# Mutants of a minibinder against a Lactococcus nucleotidyltransferase domain-containing protein

The target is a nucleotidyltransferase domain-containing protein from Lactococcus.

Target sequence: MSVLSMKEIVEKIRPIIKEYQIPEVWIFGSYARNEASENSDIDLVVNSSDIDDYAFLFDLEEKIEKVLNRSVDIIEEETLYNKRTPQRERFNTSVRNEMFKLI

Starting binder: MSLREMQKALWRFKLSLRGYPRAEREAVLAEMRAIKREAGDQESFERLLRRGAGIFFAAIERFEDGEDEDVRAFRRALEEIEARQ

The two are predicted to dock like this:
Amino acid sequence: MSVLSMKEIVEKIRPIIKEYQIPEVWIFGSYARNEASENSDIDLVVNSSDIDDYAFLFDLEEKIEKVLNRSVDIIEEETLYNKRTPQRERFNTSVRNEMFKLI
Amino acid sequence: MSLREMQKALWRFKLSLRGYPRAEREAVLAEMRAIKREAGDQESFERLLRRGAGIFFAAIERFEDGEDEDVRAFRRALEEIEARQ
Repeated sequence: MSVLSMKEIVEKIRPIIKEYQIPEVWIFGSYARNEASENSDIDLVVNSSDIDDYAFLFDLEEKIEKVLNRSVDIIEEETLYNKRTPQRERFNTSVRNEMFKLI
Repeated sequence: MSLREMQKALWRFKLSLRGYPRAEREAVLAEMRAIKREAGDQESFERLLRRGAGIFFAAIERFEDGEDEDVRAFRRALEEIEARQ
């Protein structure tokens, strides 16, 4: 199991992103920092069109995990801007500072 | 509590754990994946949440931020499900 390139990630997830009608995807975490190892999660932010359909979000995460053969964590973009505890705000600020648009 | 509300509470609790290393979250995440894989309706979702309640309450105590609304909502959902048995 090797570190995926950004090109590989985009190519593999794009059909799923289109199927699920996700307007935008960003990447953050070790992949975004170019610090990923073979065991690193792939951390994604999505702009979800239906925030009340959490079965949809669980399903999306699972399908992306299968195609990438890696653990994937999905965060809804809106949650990065909601009022949170100091500890979660530090995390949210870190994500906002490092994330970049992948789709 | 409806199935959709339980799914929301579970998803939001999962998000609340993002400040912690994956190794510390592993047992809780495995239980969440098991629930997603095995649940087919509201009754089975509730039963599986009840089965995992010990793991979830332990996680809430370990990772709880008292001001985090997502954690409070999930605790309430678990308490309601436990009270019905």

All structures and binding outcomes here are computed predictions, and none has been measured in an experiment.

## 1. W11F/L15A

In the binder's first helix, Trp11 lies against target Tyr54, Leu57, Phe58, Glu61 and Ile74 and hydrogen-bonds to Glu76, while Leu15 rests on target Ile75. In the W11F/L15A mutant, predicted recognition of the target is better, and it replaces the starting design as the incumbent.

Phe11 keeps the aromatic and aliphatic partners but leaves the glutamates, and Ala15 only grazes target Ile75 and Arg88. Binder Arg12 gains contact with target Glu76 and Thr79, and binder Tyr20 hydrogen-bonds to target Gln87. Smaller side chains may let the helix settle more closely, although neither mutation can be credited alone.

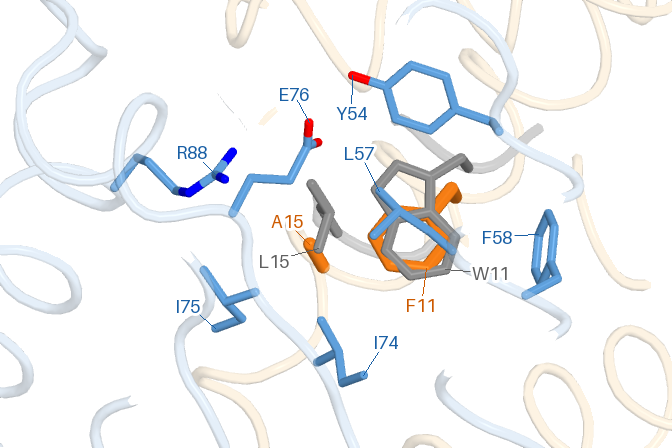
W11F/L15A beside target Tyr54, Leu57, Phe58, Ile74 and Ile75, with old side chains gray, new ones orange and target residues blue. Each close-up shows one of several predicted models, with close polar atoms joined by dashes; the text goes by what most predictions agree on, which may be fewer bonds.

## 2. D68M

Asp68, in a binder loop, forms salt bridges with target Arg84 and Arg88. There is reason to expect that D68M makes binding weaker, so the incumbent stays.

Met68 finds no lasting partner. Target Arg88 loses its salt bridge to binder Asp70 as well, and instead hydrogen-bonds to the binder backbone at positions 15, 16 and 18. These bonds apparently do not replace the charge pairing.

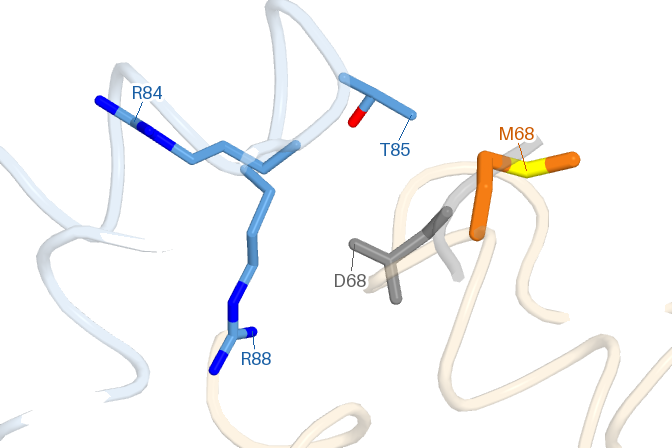
D68M with target Arg84, Thr85 and Arg88.

## 3. R12Q/D65E

Binder Arg12, in the first helix, hydrogen-bonds to target Tyr54, contacts Thr79 and pairs with Glu76 and Glu78, though it lies near the like-charged Arg84. Binder loop residue Asp65 hydrogen-bonds to target Thr85 and touches Gln87. If R12Q/D65E goes ahead, the incumbent is predicted to be by far the better binder, and it is retained.

Gln12 merely brushes target Tyr54, and Glu65 keeps its neighbors but loses the hydrogen bond. Removing a positive charge from beside the target's glutamates is a plausible main cause, but the mutations are not tested separately.

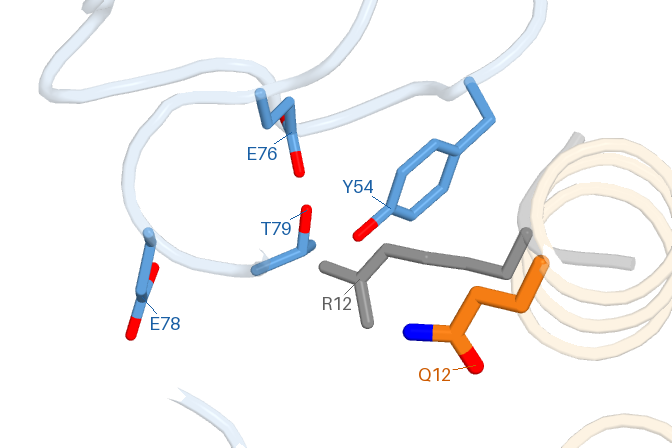
R12Q with target Tyr54, Glu76, Glu78 and Thr79.

## 4. F11R/Y20F

Binder Phe11 sits among target Tyr54, Leu57, Phe58 and Ile74, and binder loop residue Tyr20 hydrogen-bonds to target Gln87. F11R/Y20F is predicted to be highly unfavorable for binding and is dropped.

The binder shifts on the target. Arg11 pairs with target Glu76 but leaves Phe58 and Ile74, while Phe20, lacking a hydroxyl, has no stable contact. Binder Arg12 also loses its hydrogen bond to target Tyr54. A charged group probably suits the hydrophobic patch poorly, even with a salt bridge available, and Y20F may add to the cost.

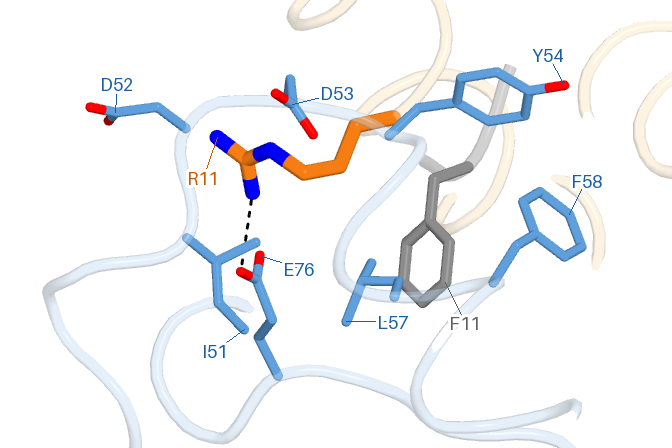
F11R with target Tyr54, Leu57, Phe58 and Glu76.

## 5. R22E

Arg22, in the binder's second helix, lies against target Asp41 and forms a salt bridge with it. The R22E mutant shows a predicted loss of affinity and is not kept.

Glu22 places a negative charge near that same aspartate. With no other contact changing, the switch from attraction to repulsion is the likely cause.

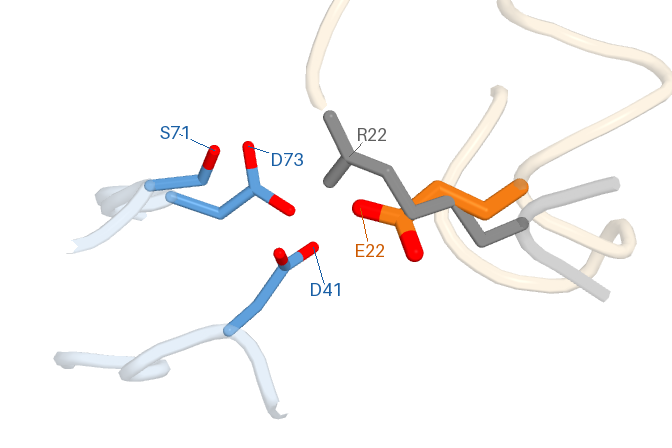
R22E with target Asp41, Ser71 and Asp73.

## 6. R4Y

Arg4, near the start of the binder's first helix, contacts target Asp53. In the R4Y mutant, predicted recognition of the target is essentially intact, and the incumbent remains.

Tyr4 leans on target Asp52 and Tyr54 instead, and binder Lys36 loses its salt bridge with target Glu61. Position 4 seems able to trade one set of contacts for another at little cost.

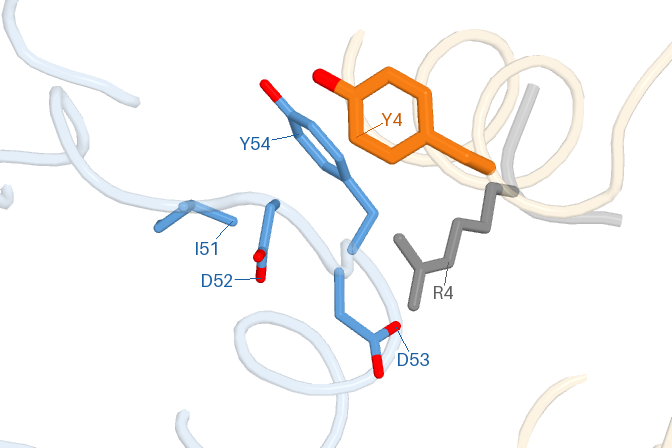
R4Y with target Asp52, Asp53 and Tyr54.

## 7. Q7H/S16D

In the binder's first helix, Gln7 rests on target Ala55 and Ser16 is in marginal contact with target Arg88. Q7H/S16D is expected to make binding weaker and is set aside.

His7 moves to target Tyr54, and Asp16 forms a salt bridge with Arg88. However, binder Tyr20, Arg22 and Lys36 lose interactions with target Gln87, Asp41 and Glu61, respectively. These scattered losses may outweigh the new pairing, and either mutation could be responsible.

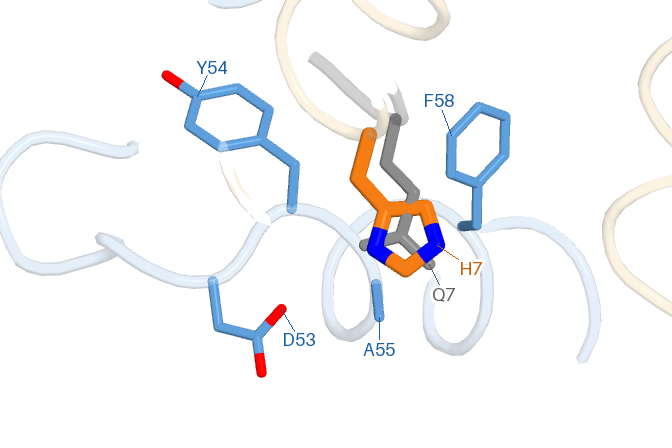
Q7H with target Asp53, Tyr54, Ala55 and Phe58.

## 8. F11D/R25Y

Binder Phe11 occupies the patch formed by target Tyr54, Leu57, Phe58 and Ile74. Arg25, in the binder's second helix, only skims target Asp41 and Asp73. With F11D/R25Y, the incumbent is predicted to remain much the better binder, and neither mutation is adopted.

Asp11 scarcely reaches target Leu57 and Phe58, Tyr25 has no consistent partner, and binder Leu10 comes away from Phe58. A short carboxylate can hardly cover a nonpolar surface, which probably explains much of the loss, though R25Y may contribute.

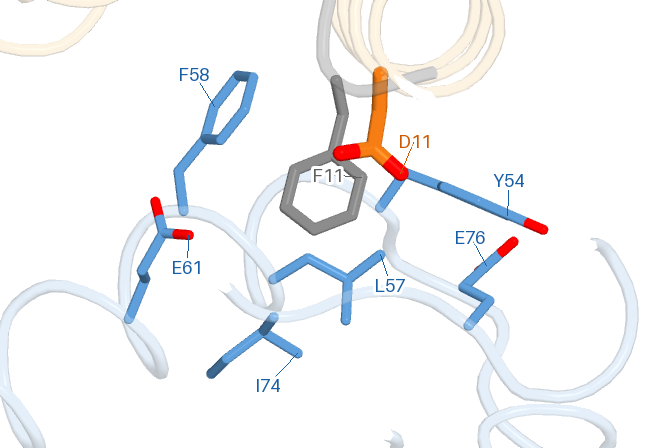
F11D with target Tyr54, Leu57, Phe58 and Ile74.

## 9. R4F/D68I

Binder Arg4 touches target Asp53, and binder Asp68 pairs with target Arg84 and Arg88. R4F/D68I is unfavorable for predicted binding, leaving the incumbent in place.

Phe4 spreads over target Asp52, Asp53 and Tyr54. Ile68 contacts target Arg84 and Thr85 but cannot form salt bridges, and binder Asp70 again loses Arg88. Because tyrosine is tolerated at position 4 and D68M alone is detrimental, the missing charge at 68 is the likelier cause.

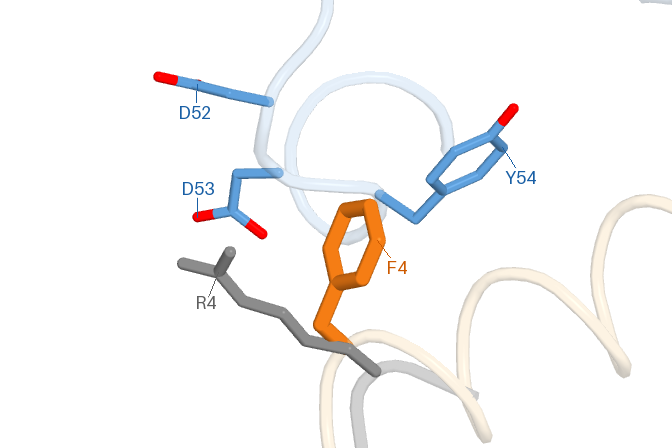
R4F with target Asp52, Asp53 and Tyr54.

## 10. R4Y/E69S

Binder Arg4 lies against target Asp53, while Glu69, in the binder's fourth helix, has only glancing contact with target Lys83 and Arg84. The R4Y/E69S mutant is at about parity in predicted affinity and is not carried forward.

Tyr4 contacts target Asp52, Asp53 and Tyr54, and Ser69 hydrogen-bonds to target Arg84. Since R4Y alone is also neutral, the charge at 69 appears dispensable, unlike that of its neighbor Asp68.

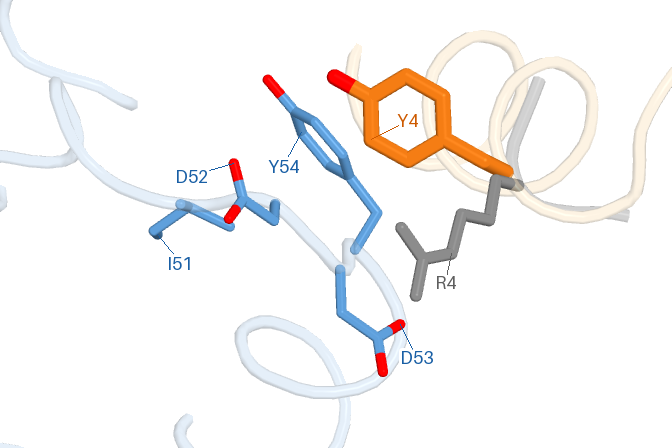
R4Y with target Ile51, Asp52, Asp53 and Tyr54.

## 11. F11L

The ring of binder Phe11 spans target Tyr54, Leu57, Phe58 and Ile74. In the F11L mutant, predicted recognition is far poorer, so phenylalanine stays.

Leu11 holds on to Leu57 alone, and binder Arg12 and Arg18 lose close contact with target Glu76 and Asp73, respectively. This single mutation suggests that hydrophobicity is not enough. The site seems to need a broad, flat ring that can reach both target aromatics and Ile74.

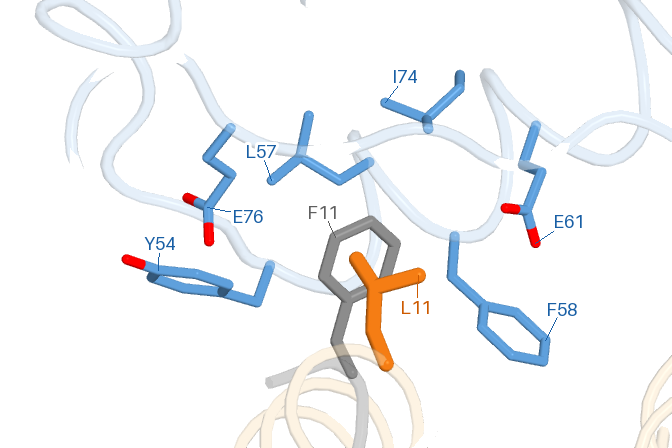
F11L with target Tyr54, Leu57, Phe58 and Ile74.

## 12. G19T/E67K

The binder loop residues Gly19 and Glu67 lightly brush target Phe91 and Thr85, respectively. There is reason to expect that G19T/E67K makes binding neither stronger nor weaker, and the incumbent is unchanged.

Thr19 settles against Phe91, while Lys67 remains at the fringe of Thr85. Both positions seem peripheral, given that an added contact and a charge reversal together have so little effect.

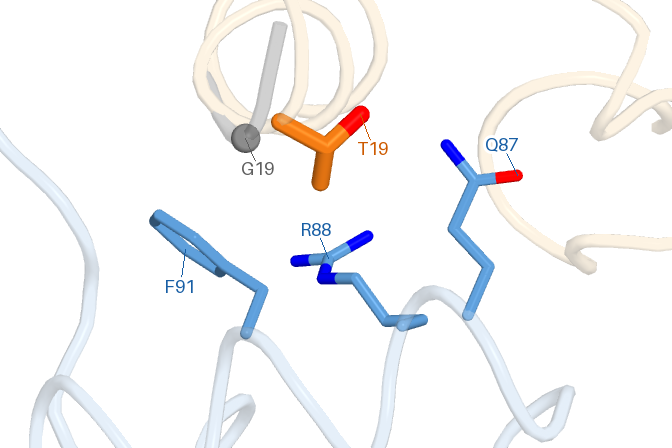
G19T with target Gln87, Arg88 and Phe91.

## 13. R25K

Binder Arg25 sits just within reach of target Asp41 and Asp73. If R25K goes ahead, the incumbent is expected to be the better binder, so arginine is kept.

Lys25 makes no persistent contact, and nearby binder Arg22 no longer lies snugly against Asp41. The charge is unchanged, so arginine's longer reach and broader guanidinium group may be what matters at this acidic patch.

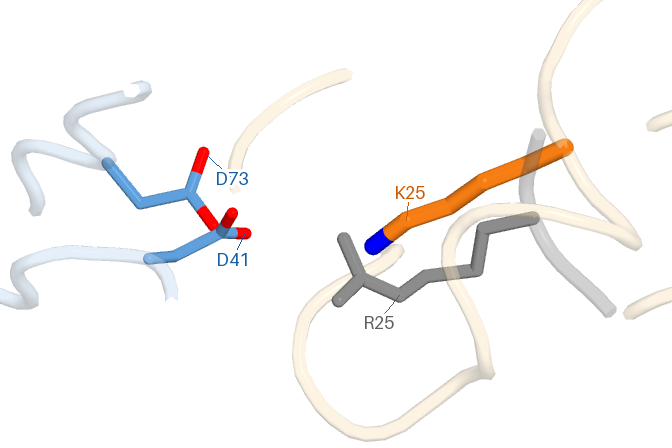
R25K with target Asp41 and Asp73.

## 14. A34R/K36R

In the binder's second helix, Ala34 has no regular target contact, while Lys36 lies on target Phe58 and pairs with Glu61. A34R/K36R is predicted to be favorable for binding and becomes the incumbent.

Arg34 remains clear of the target, Arg36 keeps the lysine's partners, and binder Lys14 gains contact with Phe58. Tighter packing around that ring, or extra positive charge near an acidic surface, might help. The contacts do not establish the cause or which mutation supplies it.

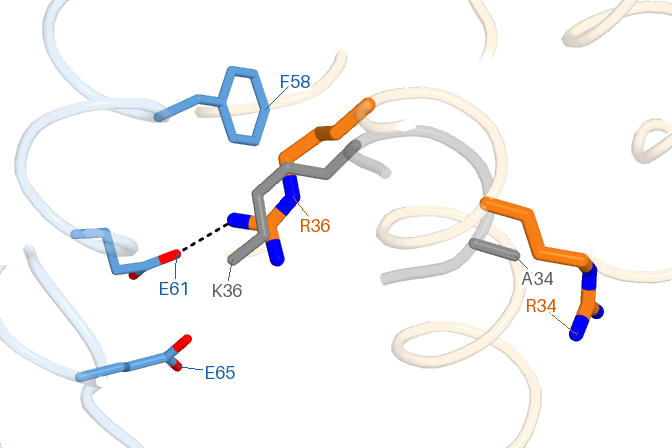
A34R/K36R with target Phe58, Glu61 and Glu65.

## 15. R4L/F11H

In the new incumbent, binder Arg4 forms salt bridges with target Asp52 and Asp53, and binder Phe11 contacts target Tyr54, Leu57, Phe58, Ile74 and Glu76. The R4L/F11H mutant shows a large predicted loss of affinity and is discarded.

Leu4 touches only Asp53. His11 keeps Leu57 and Phe58 and hydrogen-bonds to target Glu61, but gives up Tyr54, Ile74 and Glu76. Its smaller, polar ring probably fills the site poorly, in line with the other replacements of Phe11, although the lost salt bridges at position 4 may also count.

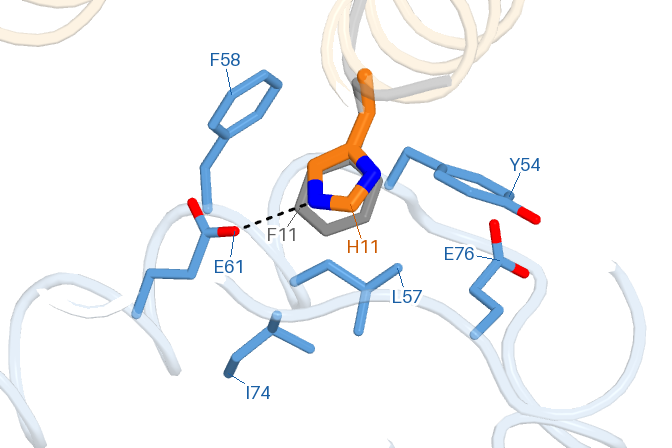
F11H with target Tyr54, Leu57, Phe58, Glu61 and Ile74.

## 16. Q7W

Binder Gln7, one helical turn from Phe11, contacts target Ala55. In the Q7W mutant, predicted recognition of the target is better, and it takes over as the incumbent.

Trp7 covers target Tyr54 and Phe58 as well as Ala55. Elsewhere, binder Ala15 replaces Arg18 against target Ile75, and binder Arg22 reaches target Ser71. The large indole probably extends the aromatic cluster around Phe11 and buries more nonpolar surface.

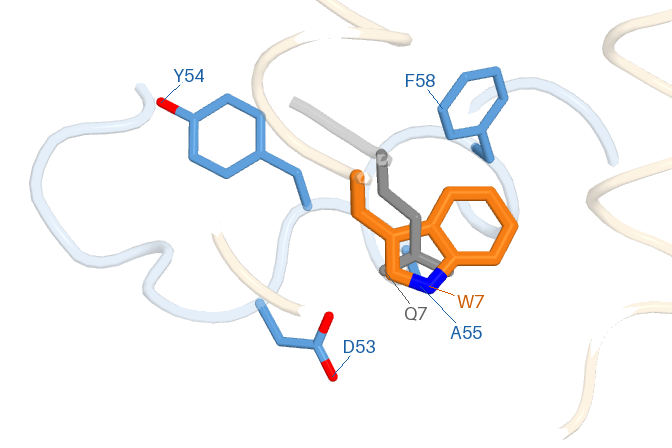
Q7W with target Asp53, Tyr54, Ala55 and Phe58.

## 17. S16Q

Binder Ser16 makes only faint contact with target Arg88. S16Q is expected to make binding weaker and is not adopted.

Gln16 lies against Arg88 and hydrogen-bonds to it through both side chain and backbone, but binder Asp68 and Asp70 lose their salt bridges to that arginine. The glutamine appears to draw Arg88 away from better partners. The earlier mutant containing S16D also engages Arg88 from this position without a predicted benefit.

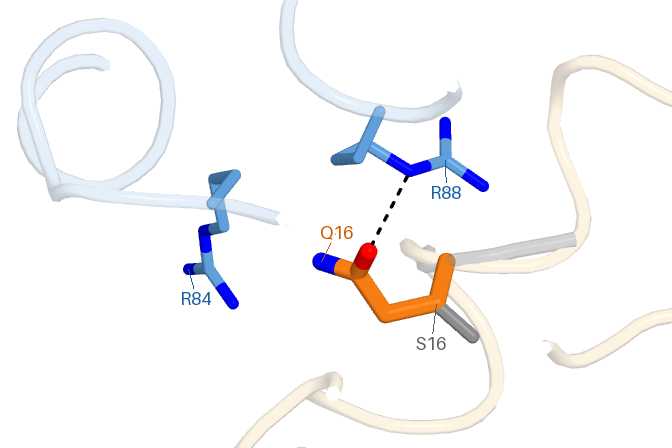
S16Q with target Arg84 and Arg88.

## 18. W7I/A15M

Binder Trp7 covers target Tyr54, Ala55 and Phe58, and binder Ala15 rests on target Ile75. Against W7I/A15M, the incumbent is predicted to be the better binder by a wide margin, and it stands.

Ile7 keeps the same neighbors, and Met15 reaches target Glu76 as well as Ile75, while binder Arg12 loses its close packing with Glu76. The contacts alone do not account for so large a loss. Isoleucine may bury less surface than tryptophan, and methionine may crowd Arg12, but the two effects cannot be separated.

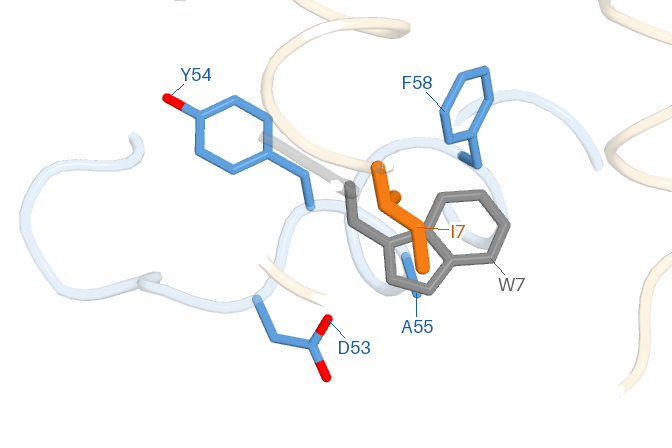
W7I with target Asp53, Tyr54, Ala55 and Phe58.

## Final design and what the target favors

The best design is that of mutant 16, which carries Q7W/W11F/L15A/A34R/K36R. It is predicted to bind far better than the starting design, and its interface is modelled with confidence.

Final binder: MSLREMWKALFRFKASLRGYPRAEREAVLAEMRRIRREAGDQESFERLLRRGAGIFFAAIERFEDGEDEDVRAFRRALEEIEARQ

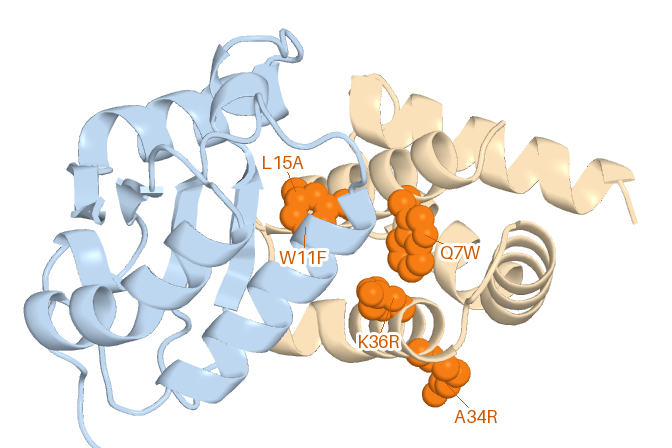
The whole final complex, with the target pale blue, the binder pale orange and side chains that differ from the start shown as orange spheres.

The predictions favor large, nonpolar aromatic rings over target Tyr54, Ala55, Leu57, Phe58 and Ile74. Binder Phe11 and Trp7 supply them, flanked by Leu10, Lys14 and Arg36 on target Phe58. Position 11 appears the most demanding, since every mutant with leucine, histidine, arginine or aspartate there fares far worse. Alanine is the preferred choice at binder position 15, beside target Ile75, although it is never tested in isolation.

Around this core, the models favor complementary charges. Binder Arg12 meets target Glu76 and Glu78, and binder Lys14 meets Glu61. Binder Arg18, Arg22 and Arg25 serve the acidic patch of target Asp41, Asp43 and Asp73, where even lysine at 25 is predicted to weaken binding. Binder Asp68 and Asp70 pair with target Arg88, while binder Asp65 and Tyr20 hydrogen-bond to target Thr85 and Gln87, respectively.

Binder positions 4, 19, 67 and 69 accept some substitutions with little predicted change. The predictions argue against shrinking or charging the aromatic core, placing an acid at 22, making position 68 hydrophobic, and adding a side chain at 16 that competes for target Arg88.